# A nanobody against a helical surface of SoxS

A glutamate beside a hydrophobic patch marks this site on SoxS, the superoxide response transcriptional regulator of Enterobacterales. Reported gains, losses and neutral effects, like the structures behind them, were computed rather than measured.

Target sequence: MSHQEIINTLTAWIDEHIDQPMNIDVVAKKSGYSKWYLQRMFRTVKRQTLGEYIRQRRLLMAAEALRTTERPIFDIAMDYGYVSQQTFSRVFRREFDRTPTDYRQSA

Starting nanobody: QVQLVESGGGLVQAGGSLRLSCGASGTDFSNALVGWYRQASGKQRELVASIFAKSHIRYADSVKGRFTISRDNAKNTVYLQMNSLKPEDTAVYYCKAFILPKRRVREYWGQGTQVTVSS

Predicted complex (target, then binder):
Amino acid sequence: MSHQEIINTLTAWIDEHIDQPMNIDVVAKKSGYSKWYLQRMFRTVKRQTLGEYIRQRRLLMAAEALRTTERPIFDIAMDYGYVSQQTFSRVFRREFDRTPTDYRQSA
Amino acid sequence: QVQLVESGGGLVQAGGSLRLSCGASGTDFSNALVGWYRQASGKQRELVASIFAKSHIRYADSVKGRFTISRDNAKNTVYLQMNSLKPEDTAVYYCKAFILPKRRVREYWGQGTQVTVSS
């Protein structure tokens, strides 16, 4: 099985479980590969770290929730694993060039 | 260059069915967060359905139980199966995707496909 096929399988699994505890230890246990080997494959195939991938996927889910629900931004941040709304807002602005409030208001 | 192309719209009688397709070129759609939005004449665009993963699907209340969103990664395509159509479903339907070419999130929209439901 190619590195591409392995990573495709793992990213599909990560996406299905994105709202649960997720880090390299969890992925290593699921896949049976060492953490070092996973990170090398991930960098080769996705040109980013596994942690960066997980963060980006959670951020996408949060972005959708911002525009499709009226849930408080605090609750959305907590649901997607951010320790505070302040941390969520900072990361969100970095990735979307807008605050969560501004993103929600711009249809 | 990323392009999203909707197809499958048309005229249908109330109670009928349509299946919309959103095909992607210039990107791998398999990891995209994809949504169907609709805009009726004179109204704001609203979410109809979205899919991130098989277990992460969202529907607008007005379409729950009637519409089904799905993804076929082999065809790089997302579908919206619309059953039990009503005149109030009449709108231009748009496909939207979030795509992450690097660090920055990019939002892409298709051109839209008209769905008209007659009595």

Numbering is sequential along each chain, not by an antibody scheme. The glutamate, SoxS Glu64, initially met binder Leu33 (CDR1), Ser50 and Arg58 (CDR2). Binder Phe52 lay against SoxS Leu60 and Met61, while CDR3 covered SoxS Leu60, Phe96 and Tyr103. Each step modified the current lead, the best design up to that point.

## 1. p.His56Asn/p.Leu100Ile

Computed binding went up with p.His56Asn/p.Leu100Ile, and both substitutions were kept. In CDR2, histidine had rested on SoxS Glu16 and Met61, whereas the smaller asparagine only grazed that area. In CDR3, isoleucine preserved leucine's packing on SoxS Gln56 and Leu60. The contacts did not explain the gain.

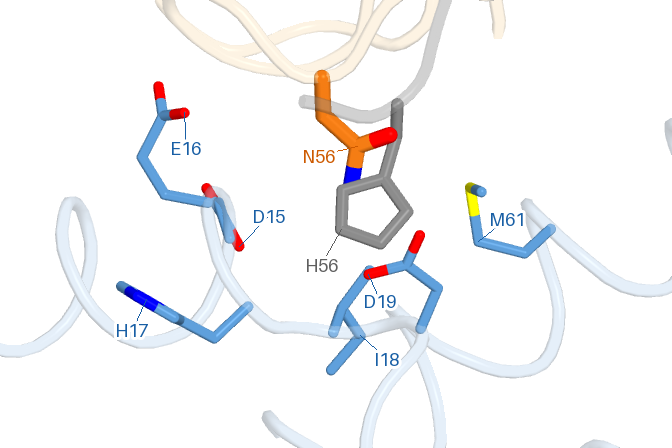
Binder p.His56Asn near SoxS Asp15, Glu16 and Met61, with the old side chain gray, the new one orange and target residues blue. Throughout, dashed lines are the polar contacts of just the one model drawn; only those that persist from model to model count as bonds in the text.

## 2. p.Phe98Tyr

The substitution p.Phe98Tyr scored far below the current lead and was dropped. The CDR3 phenylalanine had nestled against SoxS Leu60, Ala63, Phe96 and Tyr103; with tyrosine, no reliable complex emerged. In this background, the added hydroxyl may have lacked room or a polar partner.

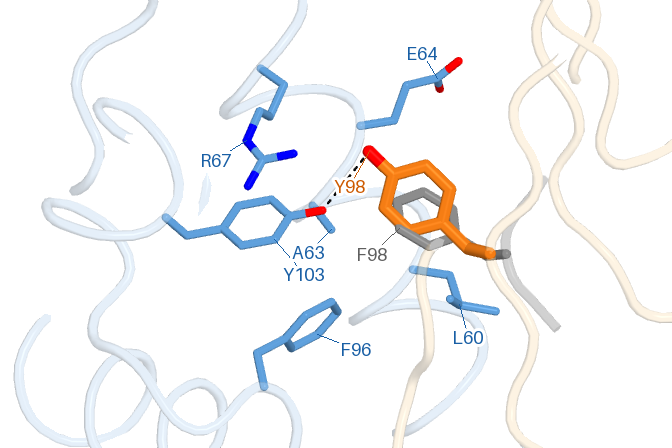
Binder p.Phe98Tyr beside SoxS Leu60, Ala63, Phe96 and Tyr103.

## 3. p.Phe98Lys/p.Ile100Thr

With p.Phe98Lys/p.Ile100Thr, the modelled interaction got much weaker, and the pair was discarded. Both original side chains had covered SoxS Leu60. The variant's placement was uncertain, but a charge and a hydroxyl would plausibly suit that greasy surface poorly.

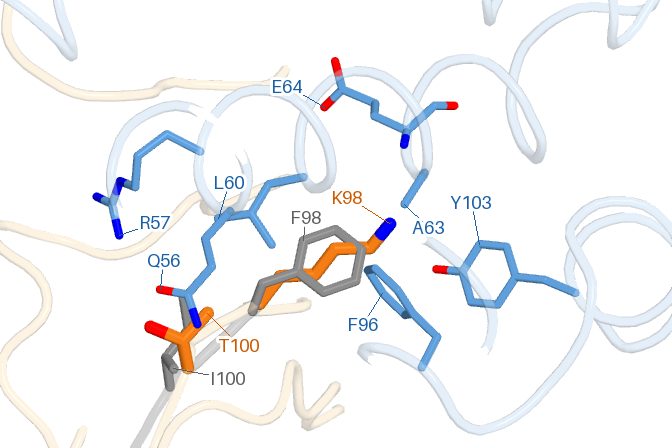
Binder p.Phe98Lys/p.Ile100Thr laid onto the earlier pose, near SoxS Gln56, Leu60 and Phe96.

## 4. p.Asn31Ser/p.Leu33Ile/p.Ser50Glu/p.Arg58Asn

The combination p.Asn31Ser/p.Leu33Ile/p.Ser50Glu/p.Arg58Asn was expected to hurt badly and was rejected. Binder Asn31 had hydrogen-bonded through its backbone to SoxS Arg57, while Leu33, Ser50 and Arg58 surrounded SoxS Glu64. No dependable pose was found. Removing the arginine's salt bridge while bringing in an acid probably disfavored that glutamate.

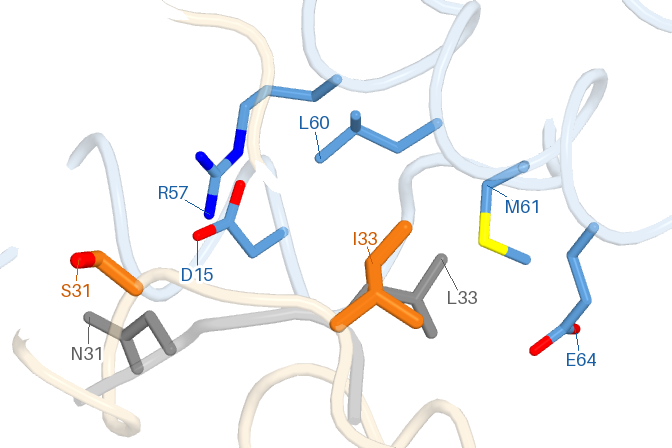
Binder p.Leu33Ile and p.Asn31Ser laid onto the earlier pose, near SoxS Arg57, Leu60 and Glu64.

## 5. p.Leu33Met/p.Ser50Asn/p.Lys54Arg/p.Arg104Tyr

Computed binding fell sharply with p.Leu33Met/p.Ser50Asn/p.Lys54Arg/p.Arg104Tyr, so the current lead stayed. The model could not settle on a complex. Longer side chains at binder positions 33 and 50 may have crowded SoxS Glu64. Binder Lys54 had bonded to SoxS Glu16 through its backbone, and tyrosine could not replace Arg104's salt bridge to SoxS Asp97.

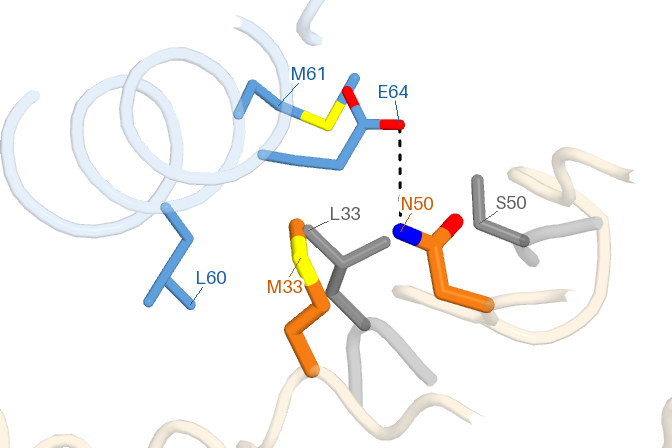
Binder p.Leu33Met and p.Ser50Asn beside SoxS Leu60, Met61 and Glu64.

## 6. p.Phe52Leu

On its own, p.Phe52Leu scored above the current lead and was adopted. The CDR2 ring had spanned SoxS Asp15, Ile18, Arg57, Leu60 and Met61; leucine retained only Asp15 and Met61. A smaller hydrophobic group may have let the surrounding loops seat more comfortably.

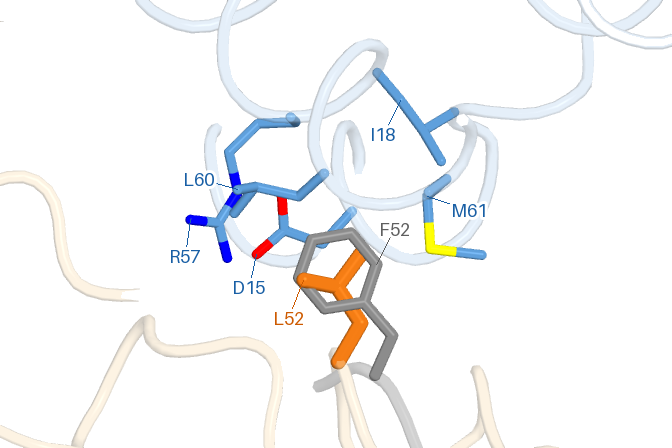
Binder p.Phe52Leu among SoxS Asp15, Ile18, Arg57, Leu60 and Met61.

## 7. p.Leu33Trp/p.Phe98Met/p.Val105Arg/p.Glu107Trp

By the score, p.Leu33Trp/p.Phe98Met/p.Val105Arg/p.Glu107Trp was far inferior, and it went no further. Binder Leu33, Phe98 and Val105 had all leaned on SoxS Leu60, while Glu107 had bonded to SoxS Arg67 and Tyr103. With no credible pose, the likely causes were excess bulk, a charge on the hydrophobic patch and the lost salt bridge.

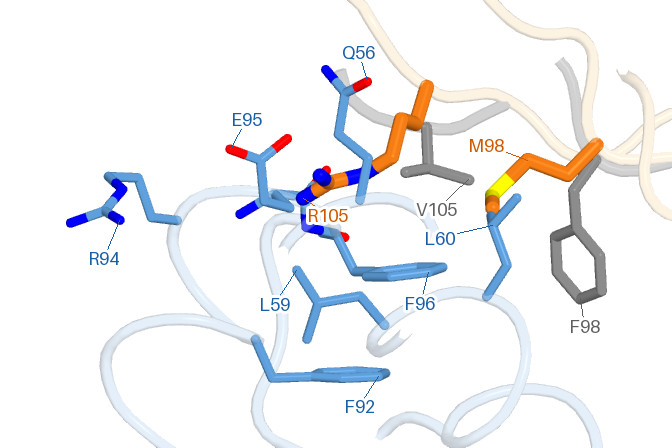
Binder p.Phe98Met and p.Val105Arg laid onto the earlier pose, near SoxS Leu60, Glu95 and Phe96.

## 8. p.Ala53Gly/p.Phe98Tyr/p.Val105Leu

The modelled interaction got stronger with p.Ala53Gly/p.Phe98Tyr/p.Val105Leu, which became the current lead. Glycine gave up alanine's packing on SoxS Asp15. Tyrosine shifted from SoxS Leu60 and Phe96 toward Glu64, keeping Ala63. Leucine lost valine's Leu60 contact and backbone bond to SoxS Glu95 but covered Phe96 and Tyr103. Binder Leu52 also reached SoxS Arg57, and Ile100 reached Phe96.

Tyrosine had scored poorly in step 2, so its fit apparently depended on its surroundings. The aliphatic neighbors may now have covered the hydrophobic patch, freeing the ring to face a more polar edge.

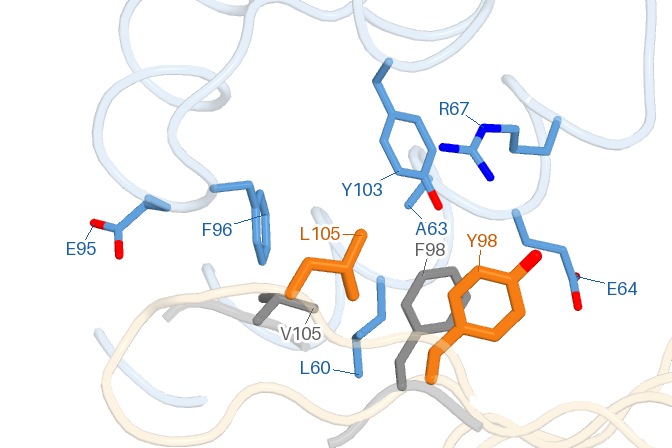
Binder p.Phe98Tyr and p.Val105Leu beside SoxS Ala63, Glu64, Phe96 and Tyr103.

## 9. p.Leu52Lys/p.Tyr98Asn/p.Leu105Ile

The variant p.Leu52Lys/p.Tyr98Asn/p.Leu105Ile scored well below the current lead and was set aside. Its binding mode was unresolved. Lysine could have placed a positive charge near SoxS Arg57, asparagine removed the ring lying on SoxS Ala63 and Glu64, and isoleucine reshaped the side chain facing SoxS Phe96 and Tyr103.

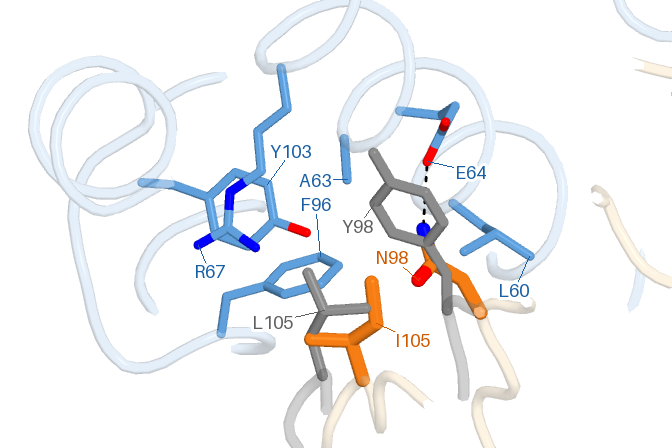
Binder p.Leu105Ile and p.Tyr98Asn near SoxS Ala63, Glu64, Phe96 and Tyr103.

## 10. p.Asn56His/p.Tyr98Asn

Computed binding went down steeply with p.Asn56His/p.Tyr98Asn, and neither substitution was retained. Histidine packed more broadly, on SoxS Asp15, Glu16, Ile18 and Met61, but lacked the hydrogen bond that Asn56 had by then formed with the Asp15 backbone. Asn98 made only glancing contacts, while binder Ile100 lost SoxS Phe96 and Leu105 lost Tyr103. The ring may therefore have supported its CDR3 neighbors.

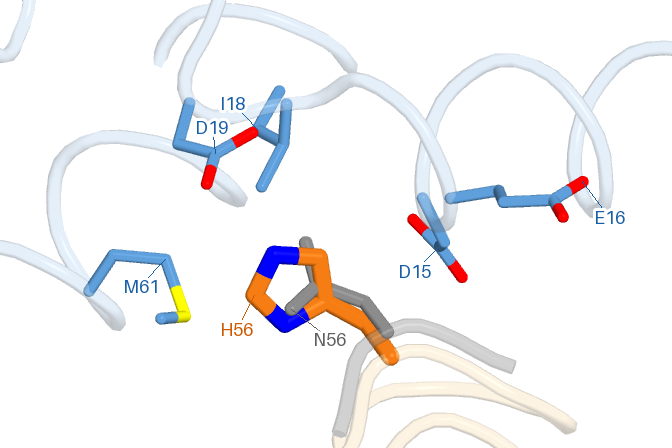
Binder p.Asn56His near SoxS Asp15, Glu16, Ile18 and Met61.

## 11. p.Arg103Lys

Predicted binding was essentially unchanged by p.Arg103Lys, so arginine stayed. This CDR3 residue had formed a salt bridge with SoxS Glu95 while sitting near the like-charged SoxS Arg55. Lysine merely brushed Glu95, so the lost attraction and relieved repulsion may have cancelled.

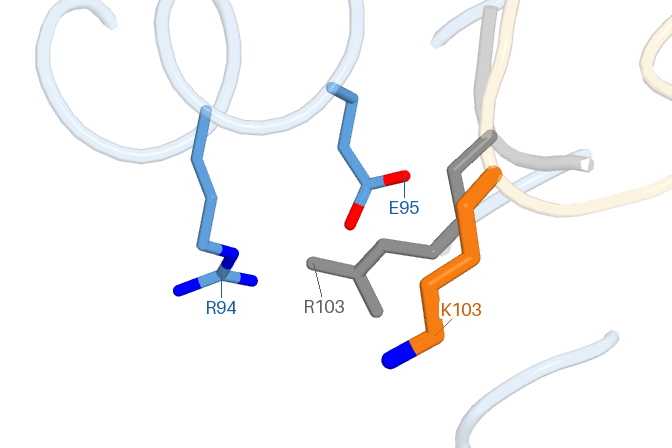
Binder p.Arg103Lys beside SoxS Arg94 and Glu95.

## 12. p.Gly53Phe/p.Arg58Ser/p.Glu107Asp

A much weaker modelled interaction followed p.Gly53Phe/p.Arg58Ser/p.Glu107Asp, which was abandoned. No convincing arrangement was predicted. Phenylalanine added bulk where glycine had skimmed SoxS Asp15 and Arg57. Serine could not reproduce arginine's salt bridge to SoxS Glu64, and the shorter aspartate may have fallen short of SoxS Arg67 and Tyr103.

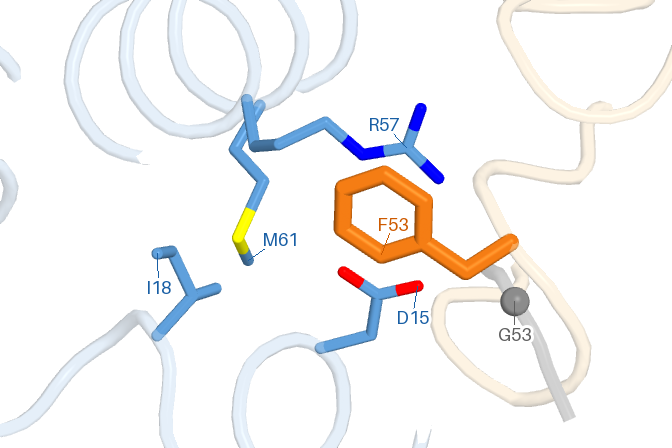
Binder p.Gly53Phe near SoxS Asp15, Ile18, Arg57 and Met61.

## 13. p.Ser55Thr/p.Arg104Glu

The pair p.Ser55Thr/p.Arg104Glu was expected to help and was carried forward. In CDR2, serine had by then only a faint contact with SoxS Glu16, whereas threonine hydrogen-bonded to the SoxS Ala12 backbone. Glutamate gave up arginine's salt bridge to SoxS Asp97 and scarcely met Glu95. Binder Tyr98 gained packing on SoxS Arg67. The new contacts may have outweighed the lost ion pair.

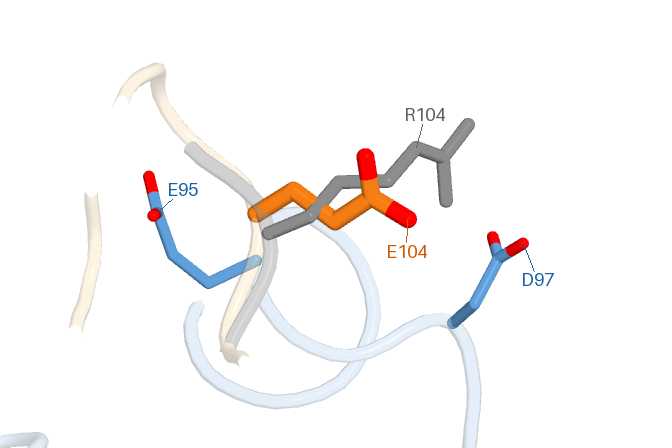
Binder p.Arg104Glu near SoxS Glu95 and Asp97.

## 14. p.Ser30Asn/p.Leu33Phe/p.Gly53Ala/p.Thr55Ser

The set p.Ser30Asn/p.Leu33Phe/p.Gly53Ala/p.Thr55Ser scored far lower and was not kept. It yielded no trustworthy pose. Phenylalanine may have been too large where leucine fitted against SoxS Leu60, Met61 and Glu64. Binder Ser30 and Gly53 had lightly touched SoxS Arg57, and reverting Thr55 put the bond to SoxS Ala12 at risk.

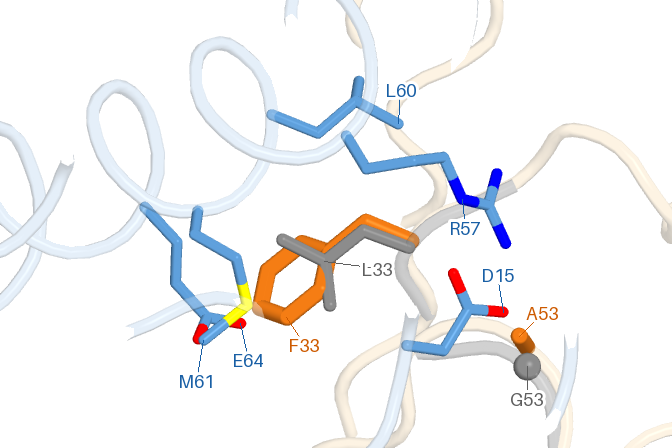
Binder p.Leu33Phe and p.Gly53Ala laid onto the earlier pose, near SoxS Asp15, Leu60, Met61 and Glu64.

## 15. p.Asn31Leu

With p.Asn31Leu, computed binding went down, and asparagine remained. The CDR1 backbone bond to SoxS Arg57 survived, so the contacts offered no explanation. A polar side chain may simply have suited this charged neighborhood better.

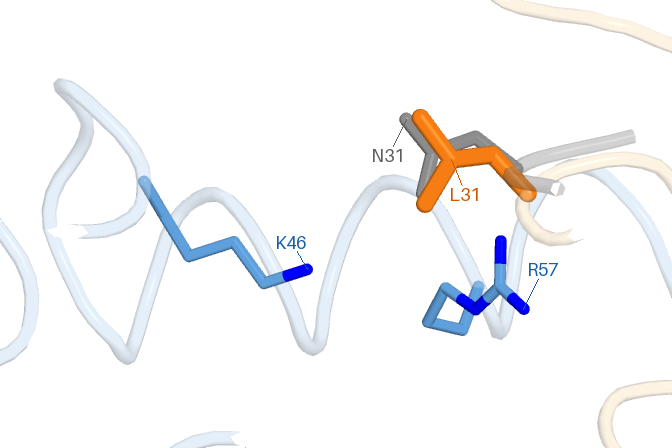
Binder p.Asn31Leu near SoxS Lys46 and Arg57.

## 16. p.Ser50Gly/p.Lys54Ser/p.Pro101Arg/p.Arg106Leu

The variant p.Ser50Gly/p.Lys54Ser/p.Pro101Arg/p.Arg106Leu was superior by the score and became the current lead. Glycine surrendered serine's hydrogen bond to SoxS Glu64, and the other positions had no lasting target contact before or after. Binder Thr55 gained packing on SoxS Ala12. Altered loop shape might have contributed, but no single substitution could be credited.

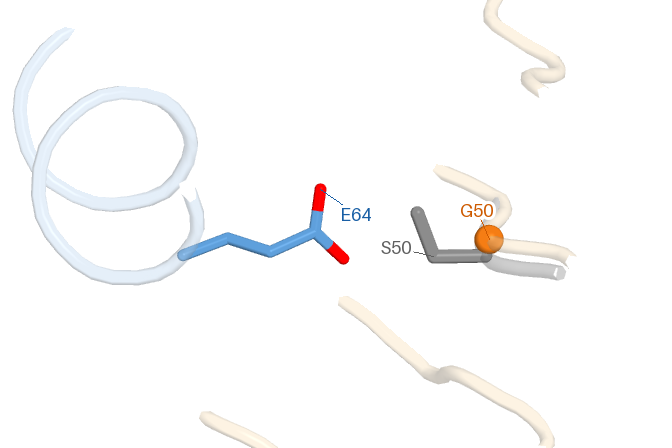
Binder p.Ser50Gly beside SoxS Glu64.

## 17. p.Leu33Ser/p.Leu52Trp/p.Glu104Ile/p.Leu105Val

Computed binding dropped heavily with p.Leu33Ser/p.Leu52Trp/p.Glu104Ile/p.Leu105Val, leaving the current lead in place. The complex could not be modelled with confidence. Serine and valine probably reduced coverage of SoxS Leu60 and Phe96, respectively, while tryptophan added bulk near SoxS Met61. Binder Glu104 had been only marginally in contact.

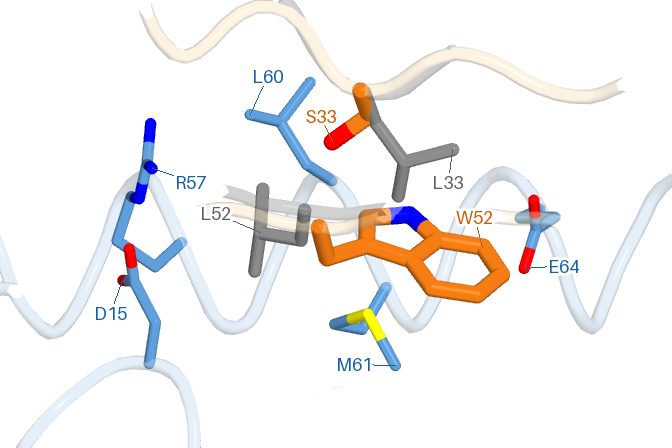
Binder p.Leu52Trp and p.Leu33Ser laid onto the earlier pose, near SoxS Asp15, Leu60, Met61 and Glu64.

## The resulting design

The best design came from step 16 and combined the substitutions of steps 1, 6, 8, 13 and 16. It scored far above the start, with a confidently predicted interface.

Final sequence: QVQLVESGGGLVQAGGSLRLSCGASGTDFSNALVGWYRQASGKQRELVAGILGSTNIRYADSVKGRFTISRDNAKNTVYLQMNSLKPEDTAVYYCKAYIIRKRELLEYWGQGTQVTVSS

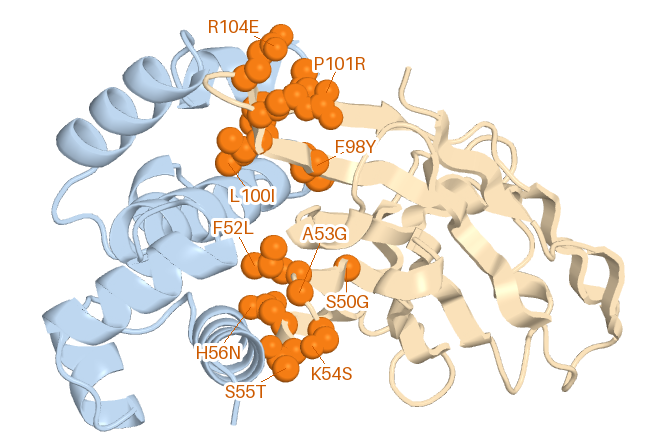
The whole final complex, with SoxS pale blue, the binder pale orange and side chains that differ from the start as orange spheres.

## What SoxS wants from a binder

The predictions favored medium-sized aliphatic side chains over the hydrophobic surface: binder Leu33 on SoxS Leu60 and Met61, Leu52 on Met61, Ile100 on Leu60 and Phe96, and Leu105 on Phe96 and Tyr103. Binder position 98 suited an aromatic ring, with tyrosine favored only alongside other changes.

Around that core, the models favored binder Arg58 opposite SoxS Glu64 and binder Glu107 opposite SoxS Arg67, although neither was tested alone. Small polar residues, Thr55 and Asn56, suited the SoxS backbone around Ala12, Asp15 and Glu16. Asparagine was preferred to leucine at binder position 31, and glycine was accommodated at 50 and 53. The salt bridges from binder positions 103 and 104 appeared dispensable.

The predictions argued against large rings at binder positions 33, 52 and 53, charged or small polar groups on the hydrophobic patch, and disruption of the Arg58 and Glu107 ion pairs. Most of these warnings came from combined substitutions and remain inferences.